The starting design is a nanobody of 118 residues, modelled against a DUF2642 domain-containing protein from a Verrucomicrobiota bacterium. It sits on a patch of target strands and adjoining loops, using all three CDRs and part of its framework.

Target sequence: MRGYKRFAINALIWCVRLDLNQHACSMIEDIKRLVKSNPFKSFSIHLASGEVVVTSADTISISPKGDRINVFTSDGNFHLINAVQITELEVA

Starting nanobody: QVQLQESGGGLVQAGGSLRLSCAASGYSVSGLHMGWYRQAPGKEREFVAAIFVSGSTRYADSVKGRFTISRDNAKNTVYLQMNSLKPEDTAVYYCAAYDPYYSGSAYWGQGTQVTVSS

Predicted starting complex, target first:
Amino acid sequence: MRGYKRFAINALIWCVRLDLNQHACSMIEDIKRLVKSNPFKSFSIHLASGEVVVTSADTISISPKGDRINVFTSDGNFHLINAVQITELEVA
Amino acid sequence: QVQLQESGGGLVQAGGSLRLSCAASGYSVSGLHMGWYRQAPGKEREFVAAIFVSGSTRYADSVKGRFTISRDNAKNTVYLQMNSLKPEDTAVYYCAAYDPYYSGSAYWGQGTQVTVSS
């Protein structure tokens, strides 16, 4: 719990208070860290249906509640992802 | 519901310019990802340009340096400035809007024809 690698202890407390899925909250907090990386490193969001690749910080939007993510991919498509559906994050 | 109306299409000679407009109603364009897509006869619809809620922009490689997407929040309108037009740019151009947080699908306009003659 101390310095939780994918999920700060304060963010875990917020997830519990808001009755949010802890796995989804952990994934969202890890995404936030990846988006803030300097230099930015591309990463993949893995779903049961396949993967969505994030190539830039400005092509990903996280909903205010922290339960959904929108990703614009290089092929011109928008992907709306429920955070509970994320199985893994993979850094390139 | 977002409603989108494109305008500004027409016939233009190669090397010419056009500005397309997409007037939105039902939502502020400042809260949406907005984009332009095009479809030529017998081809699949393809991405042209996008402007995100943040104001960041993206372009298809085929139009970089020639097309500019912009947004006027006061008029609730998105524009596509098309310069140095080529016959290959001939298509129906569609405006699209996407709510980045609450919708899995885009809202589409009816399209406006752009024809570039050689």

All structures and binding outcomes here are computed predictions, not measurements. Residues are numbered sequentially along each chain, not by an antibody scheme.

Binder Phe47, Ala50, Phe52 and Arg58 gather around target Phe72, while binder His33, Phe52 and Tyr98 meet target Phe78. Binder Ser56 and Arg58 make polar contacts with target Asp58, and framework Tyr37 hydrogen-bonds to the backbone of target Gly76. In CDR3, Tyr101 lies along target Ser61 to Pro64. Every replacement is made in the binder and compared with the working design, the best one so far.

Round 1 tests p.Arg58Trp in CDR2. The arginine forms a salt bridge with target Asp58, hydrogen-bonds to target Ser56 and rests against target Phe72. The modelled interaction gets weaker, and the replacement is dropped. No reliable pose emerges. Tryptophan gives up the charge pair, and in these surroundings its bulky ring may be unable to settle and compensate.

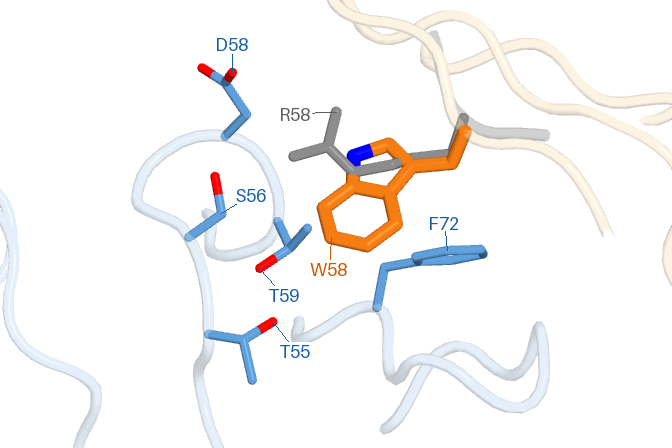
Binder p.Arg58Trp near target Ser56, Asp58 and Phe72, with the old side chain gray, the new one orange and target residues blue. The close-ups each come from a single predicted structure, whose polar contacts are dashed; a bond that most other predictions lack is treated as absent in the text.

Round 2 makes p.Phe52Leu, at a CDR2 ring that touches target Asp58, Thr59, Phe72 and Phe78. This is predicted to be advantageous, and Leu52 enters the working design. Leucine keeps only Asp58 and Phe72, but binder Ser54 now hydrogen-bonds to target Asp58 and binder Phe47 reaches target Asp75. Binder Ser56 and Tyr101 lose some packing. The smaller hydrophobic side chain may let CDR2 seat more comfortably.

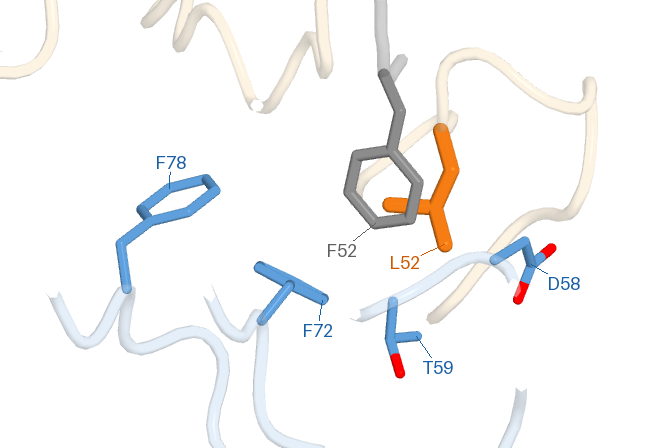
Binder p.Phe52Leu with target Asp58, Thr59, Phe72 and Phe78.

Round 3, p.Ser54Asp, changes the serine that hydrogen-bonds to and lies against target Asp58. The prediction is a weaker interaction, so serine stays. The binder adopts a different pose, in which Asp54 has no lasting target contact. Repulsion between the two carboxylates is a plausible cause.

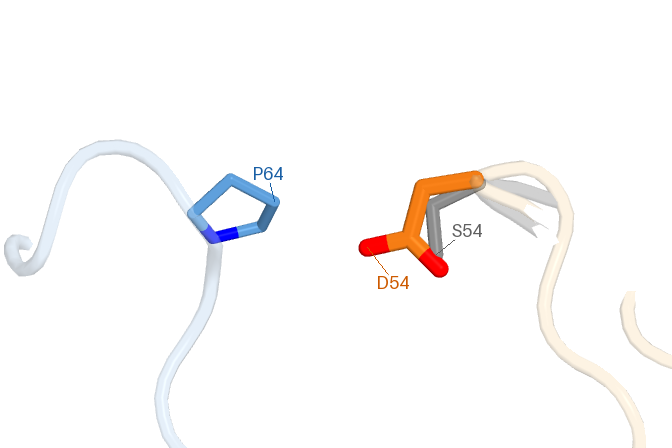
Binder p.Ser54Asp and target Pro64, with the old binder laid onto the new pose.

In round 4, p.Ala50Leu enlarges a CDR2 side chain that sits against target Phe72. It is predicted to be severely damaging and is set aside. The complex cannot be modelled with confidence, perhaps because the space beside the target ring fits a methyl group but not a leucine.

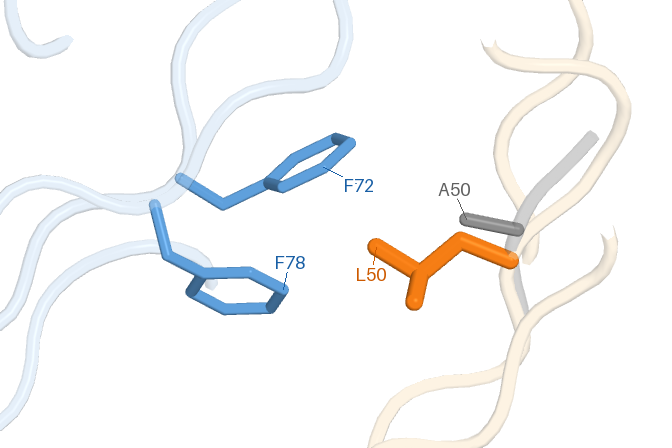
Binder p.Ala50Leu beside target Phe72 and Phe78.

Round 5 combines p.Tyr98Leu/p.Tyr102Lys/p.Ser103Thr in CDR3. In the working design, Tyr98 hydrogen-bonds to target Asn70 and packs against it and Phe78, Tyr102 rests on target Pro64, and Ser103 grazes Asn70. The modelled interaction becomes much weaker, and none of the three is kept. There is no dependable pose to inspect. Losing two aromatic rings could matter, but the effects cannot be separated.

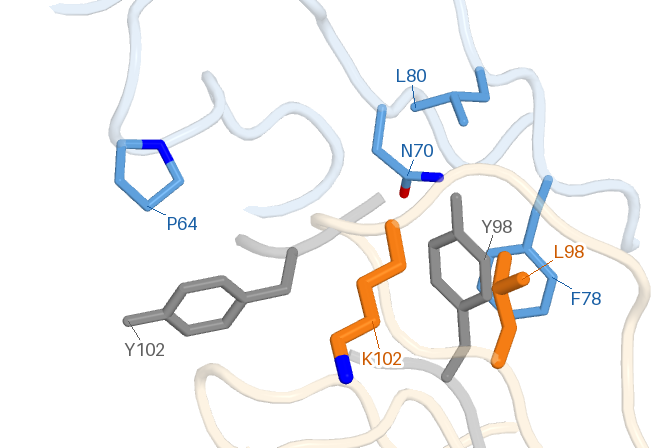
Binder p.Tyr98Leu/p.Tyr102Lys with target Pro64, Asn70, Phe78 and Leu80.

Round 6 returns to the serine bonded to target Asp58, with p.Ser54Leu. The predicted damage is large, and serine is retained. Leu54 finds no steady partner, although binder Leu52 picks up target Thr59. Leucine cannot donate a side-chain hydrogen bond, and its greasy bulk is probably a poor neighbour for a carboxylate.

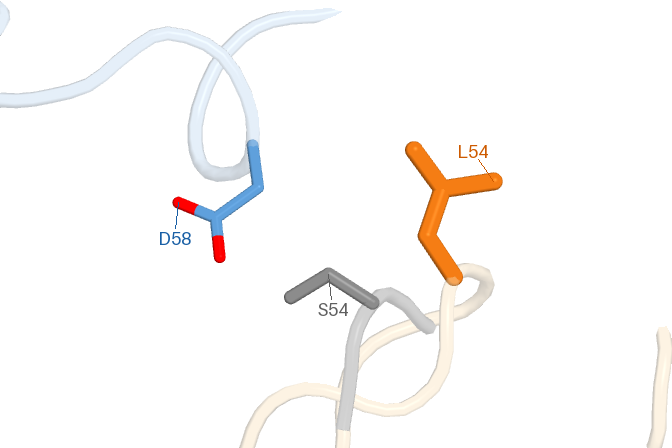
Binder p.Ser54Leu near target Asp58.

Round 7 brings p.Gly31Asn/p.His33Trp/p.Tyr98Phe. In CDR1, Gly31 makes no regular target contact and His33 touches target Phe78, while Tyr98 meets target Asn70 and Phe78. The set is predicted to be tolerated, with about the same result, so the working design stands. Asn31 stays off the target, whereas Trp33 spreads across target Thr59, Ile60, Asn70, Val71, Phe72 and Phe78. Phe98 keeps its packing without the hydrogen bond to Asn70, and binder Leu52 gains Thr59. Gains and losses may cancel, but a wider footprint evidently does not ensure a better prediction.

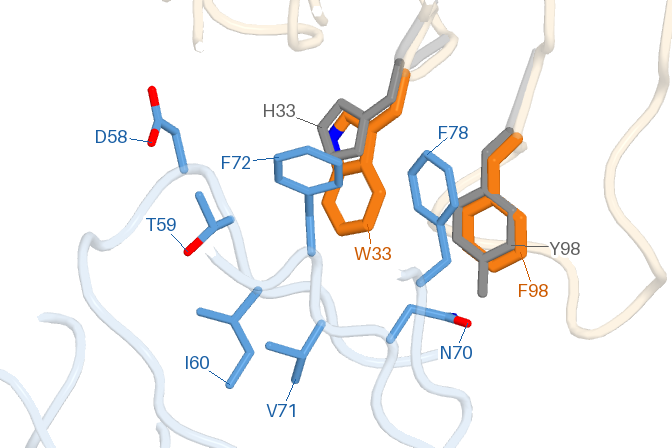
Binder p.His33Trp/p.Tyr98Phe with target Thr59, Ile60, Asn70, Val71, Phe72 and Phe78.

Round 8 repeats p.Arg58Trp, now alongside Leu52. The arginine still contacts target Ser56, Asp58 and Phe72. This time the modelled interaction gets stronger, and Trp58 joins the working design. Its indole lies against target Thr59, Phe72 and Ser74, and binder Leu52 also reaches Thr59. Only position 52 distinguishes this variant from that of round 1. Leucine there probably leaves room for tryptophan packing that outweighs the lost salt bridge.

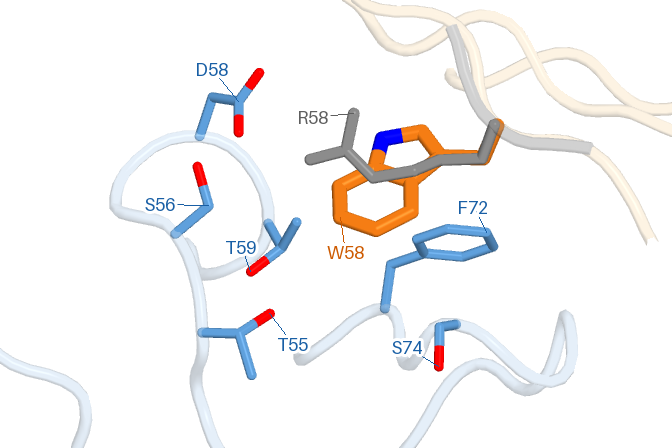
Binder p.Arg58Trp with target Ser56, Asp58, Thr59, Phe72 and Ser74.

Round 9, p.Ser54Gly, removes the side chain that hydrogen-bonds to target Asp58. It is predicted to be damaging and is not adopted. Gly54 has no persistent target contact, though binder Tyr101 gains target Pro64. Since glycine adds neither charge nor bulk, the three replacements at this position together suggest that the serine hydroxyl itself is useful.

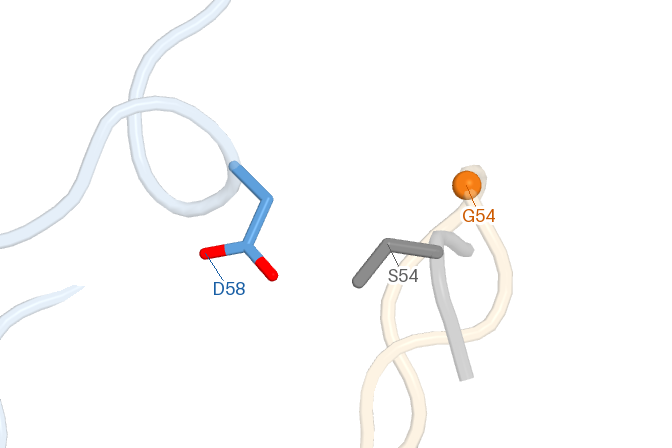
Binder p.Ser54Gly near target Asp58.

Round 10 tries p.Trp58Lys, where the indole covers target Thr59, Phe72 and Ser74. The modelled interaction weakens sharply, so tryptophan remains. Lysine restores a salt bridge to target Asp58 and touches Phe72, but loses Thr59 and Ser74. Binder Ser54 loses its hydrogen bond, and binder Phe47 and Leu52 let go of target Asp75 and Asp58, respectively. New packing by binder Leu52, Pro100 and Tyr101 does not make up the difference. With Leu52 present, a broad ring seems worth more here than a charge pair.

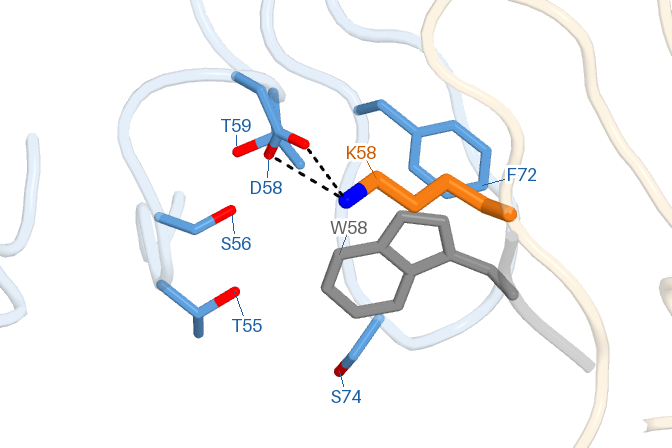
Binder p.Trp58Lys with target Asp58, Thr59, Phe72 and Ser74.

Round 11 introduces p.Leu32Ala/p.Tyr98Phe/p.Pro100His. Leu32 in CDR1 does not consistently touch the target, Tyr98 meets target Asn70 and Phe78, and the Pro100 backbone hydrogen-bonds to target Ser61 and Asn70. The combination is predicted to be advantageous, and all three pass into the working design.

The pose shifts. Ala32 remains out of contact, Phe98 trades Asn70 for target Phe72 while holding Phe78, and His100 keeps the backbone bonds while packing against target Ile60 and Ser61. Binder His33 moves from Phe78 to Phe72, binder Tyr37 packs against target Gly76, and binder Trp58 gains target Thr73. Meanwhile binder Phe47 leaves Phe72 and binder Leu52 leaves target Asp58. Better aromatic packing and the histidine's added reach may explain the gain, but no single replacement can be credited.

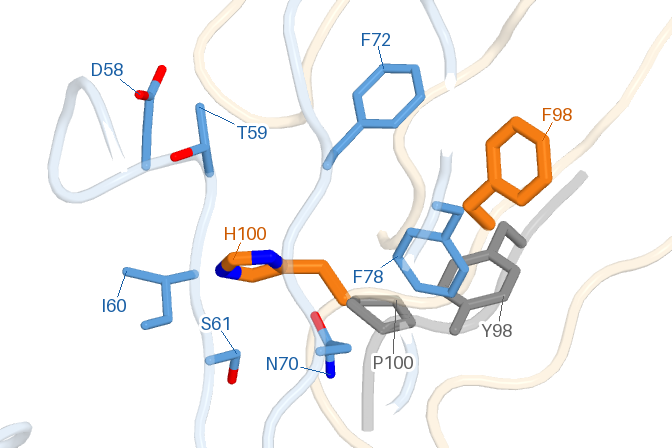
Binder p.Tyr98Phe/p.Pro100His with target Ile60, Ser61, Asn70, Phe72 and Phe78.

Round 12 applies p.His33Tyr/p.Leu52Phe/p.Tyr101Val. His33 and Leu52 both rest on target Phe72, while Tyr101 only brushes target Ser61 and Pro64. The result is a far weaker modelled interaction, and the set is discarded. No trustworthy pose is found. Two larger side chains might crowd Phe72, though an effect of Val101 cannot be excluded.

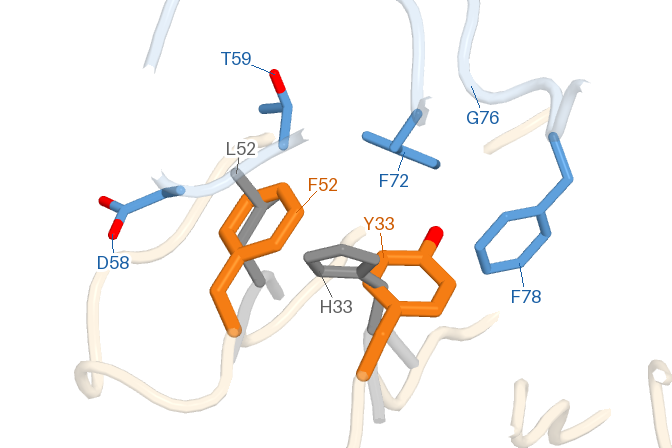
Binder p.His33Tyr/p.Leu52Phe with target Thr59, Phe72 and Phe78.

Round 13 is p.Val53Thr/p.Asp99Asn/p.Tyr102His. These residues lightly touch the target: Val53 at Asp58, Asp99 at Asn70 and Phe78, and Tyr102 at Ser63 and Pro64. Together the replacements are predicted to be very damaging, and they go no further. The binder cannot be placed reliably. Such faint contacts do not explain the loss, which might instead reflect altered loop shapes.

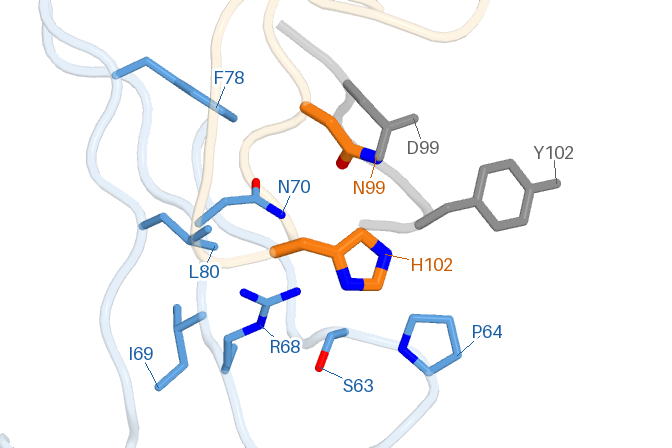
Binder p.Asp99Asn/p.Tyr102His near target Ser63, Pro64, Asn70 and Phe78, with the variant laid onto the earlier design's pose.

Round 14 makes p.Phe98Leu alone, at the ring spanning target Phe72 and Phe78. The modelled interaction gets much weaker, and phenylalanine stays. Leucine reaches only Phe78. Binder His33, Phe47 and Leu52 revert to their contacts from before round 11, while binder Trp58 loses target Thr73 and binder His100 loses target Ile60. An aromatic ring at position 98 seems to support the shifted arrangement, and a need for that ring would also fit round 5.

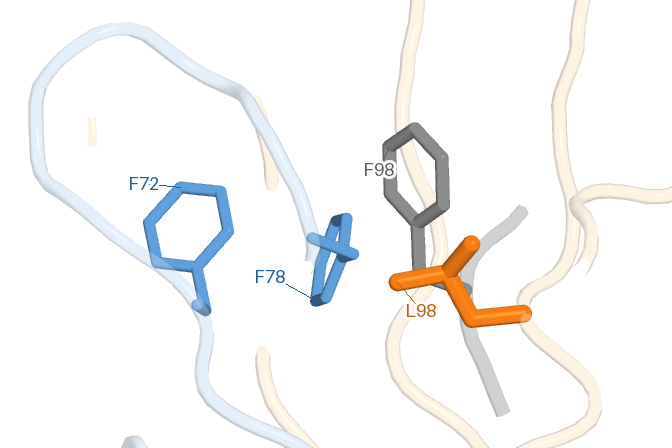
Binder p.Phe98Leu with target Phe72 and Phe78.

Round 15 isolates p.Leu52Phe, where leucine lies against target Phe72. Restoring the original residue is predicted to be highly damaging, so leucine is kept. No convincing pose forms. This replacement could by itself account for round 12. As in round 1, Phe52 is paired with Trp58, which suggests that the two rings compete for space.

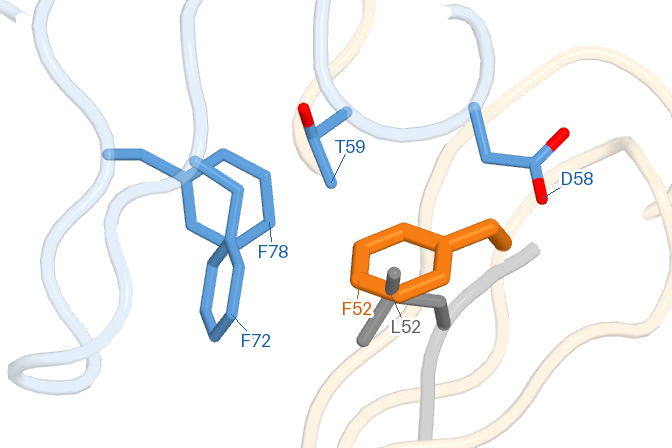
Binder p.Leu52Phe with target Asp58, Thr59, Phe72 and Phe78.

Round 16 tests p.Ser56Gly/p.Tyr102Phe/p.Ser103Ala, removing three hydroxyl groups. Binder Ser56 skims target Asp58, Tyr102 skims target Ser63 and Pro64, and Ser103 skims target Arg68 and Leu80. The modelled interaction is far weaker, and the working design is unchanged. Gly56 still grazes Asp58, but Phe102 and Ala103 make no steady contact. Binder His100 loses both its packing on target Ile60 and its backbone bond to target Asn70. These peripheral residues may help position CDR3, although their individual roles remain unresolved.

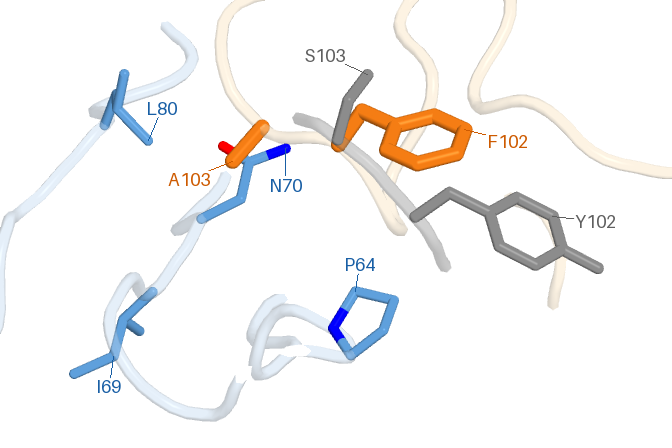
Binder p.Tyr102Phe/p.Ser103Ala near target Pro64, Asn70 and Leu80.

The best design overall is the one from round 11, carrying p.Leu32Ala/p.Phe52Leu/p.Arg58Trp/p.Tyr98Phe/p.Pro100His relative to the start. Its predicted interaction is far stronger than the starting design's, and its interface is modelled with confidence.

Final nanobody: QVQLQESGGGLVQAGGSLRLSCAASGYSVSGAHMGWYRQAPGKEREFVAAILVSGSTWYADSVKGRFTISRDNAKNTVYLQMNSLKPEDTAVYYCAAFDHYYSGSAYWGQGTQVTVSS

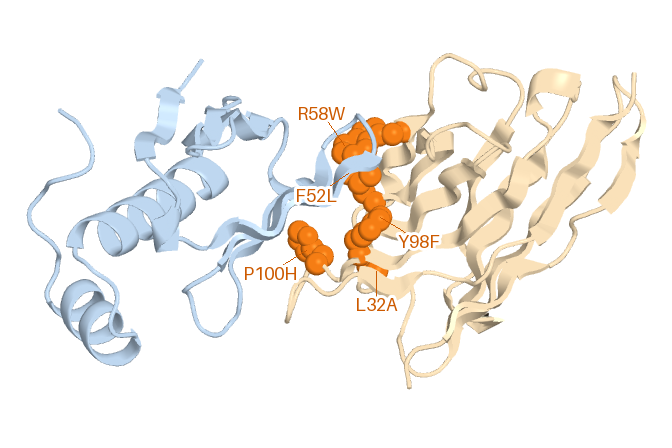
The whole final complex, with the target pale blue, the binder pale orange and side chains that differ from the start as orange spheres.

For this target, the predictions favor a closely fitted cluster around its Phe72, built from binder His33, Ala50, Leu52, Trp58 and Phe98. Binder position 50 suits a small side chain, and position 52 a moderately sized aliphatic one. That leucine permits a broad aromatic at position 58, covering target Thr59 and Phe72 to Ser74. Position 98 suits a ring that spans target Phe72 and Phe78.

Around this core, the predictions favor a small hydrogen-bond donor, serine, at binder position 54 facing target Asp58. The favored design also has His100 against target Ile60 and Ser61, with backbone bonds to Ser61 and Asn70, while framework Tyr37 and Phe47 hold the target's Asp75–Gly76 turn. The models argue against leucine at binder positions 50 or 98, against aspartate, leucine or glycine at 54, against pairing Phe52 with Trp58, and against trading that tryptophan for a lysine salt bridge. Lightly touching loop residues also call for caution, since changing them in groups brings large predicted losses.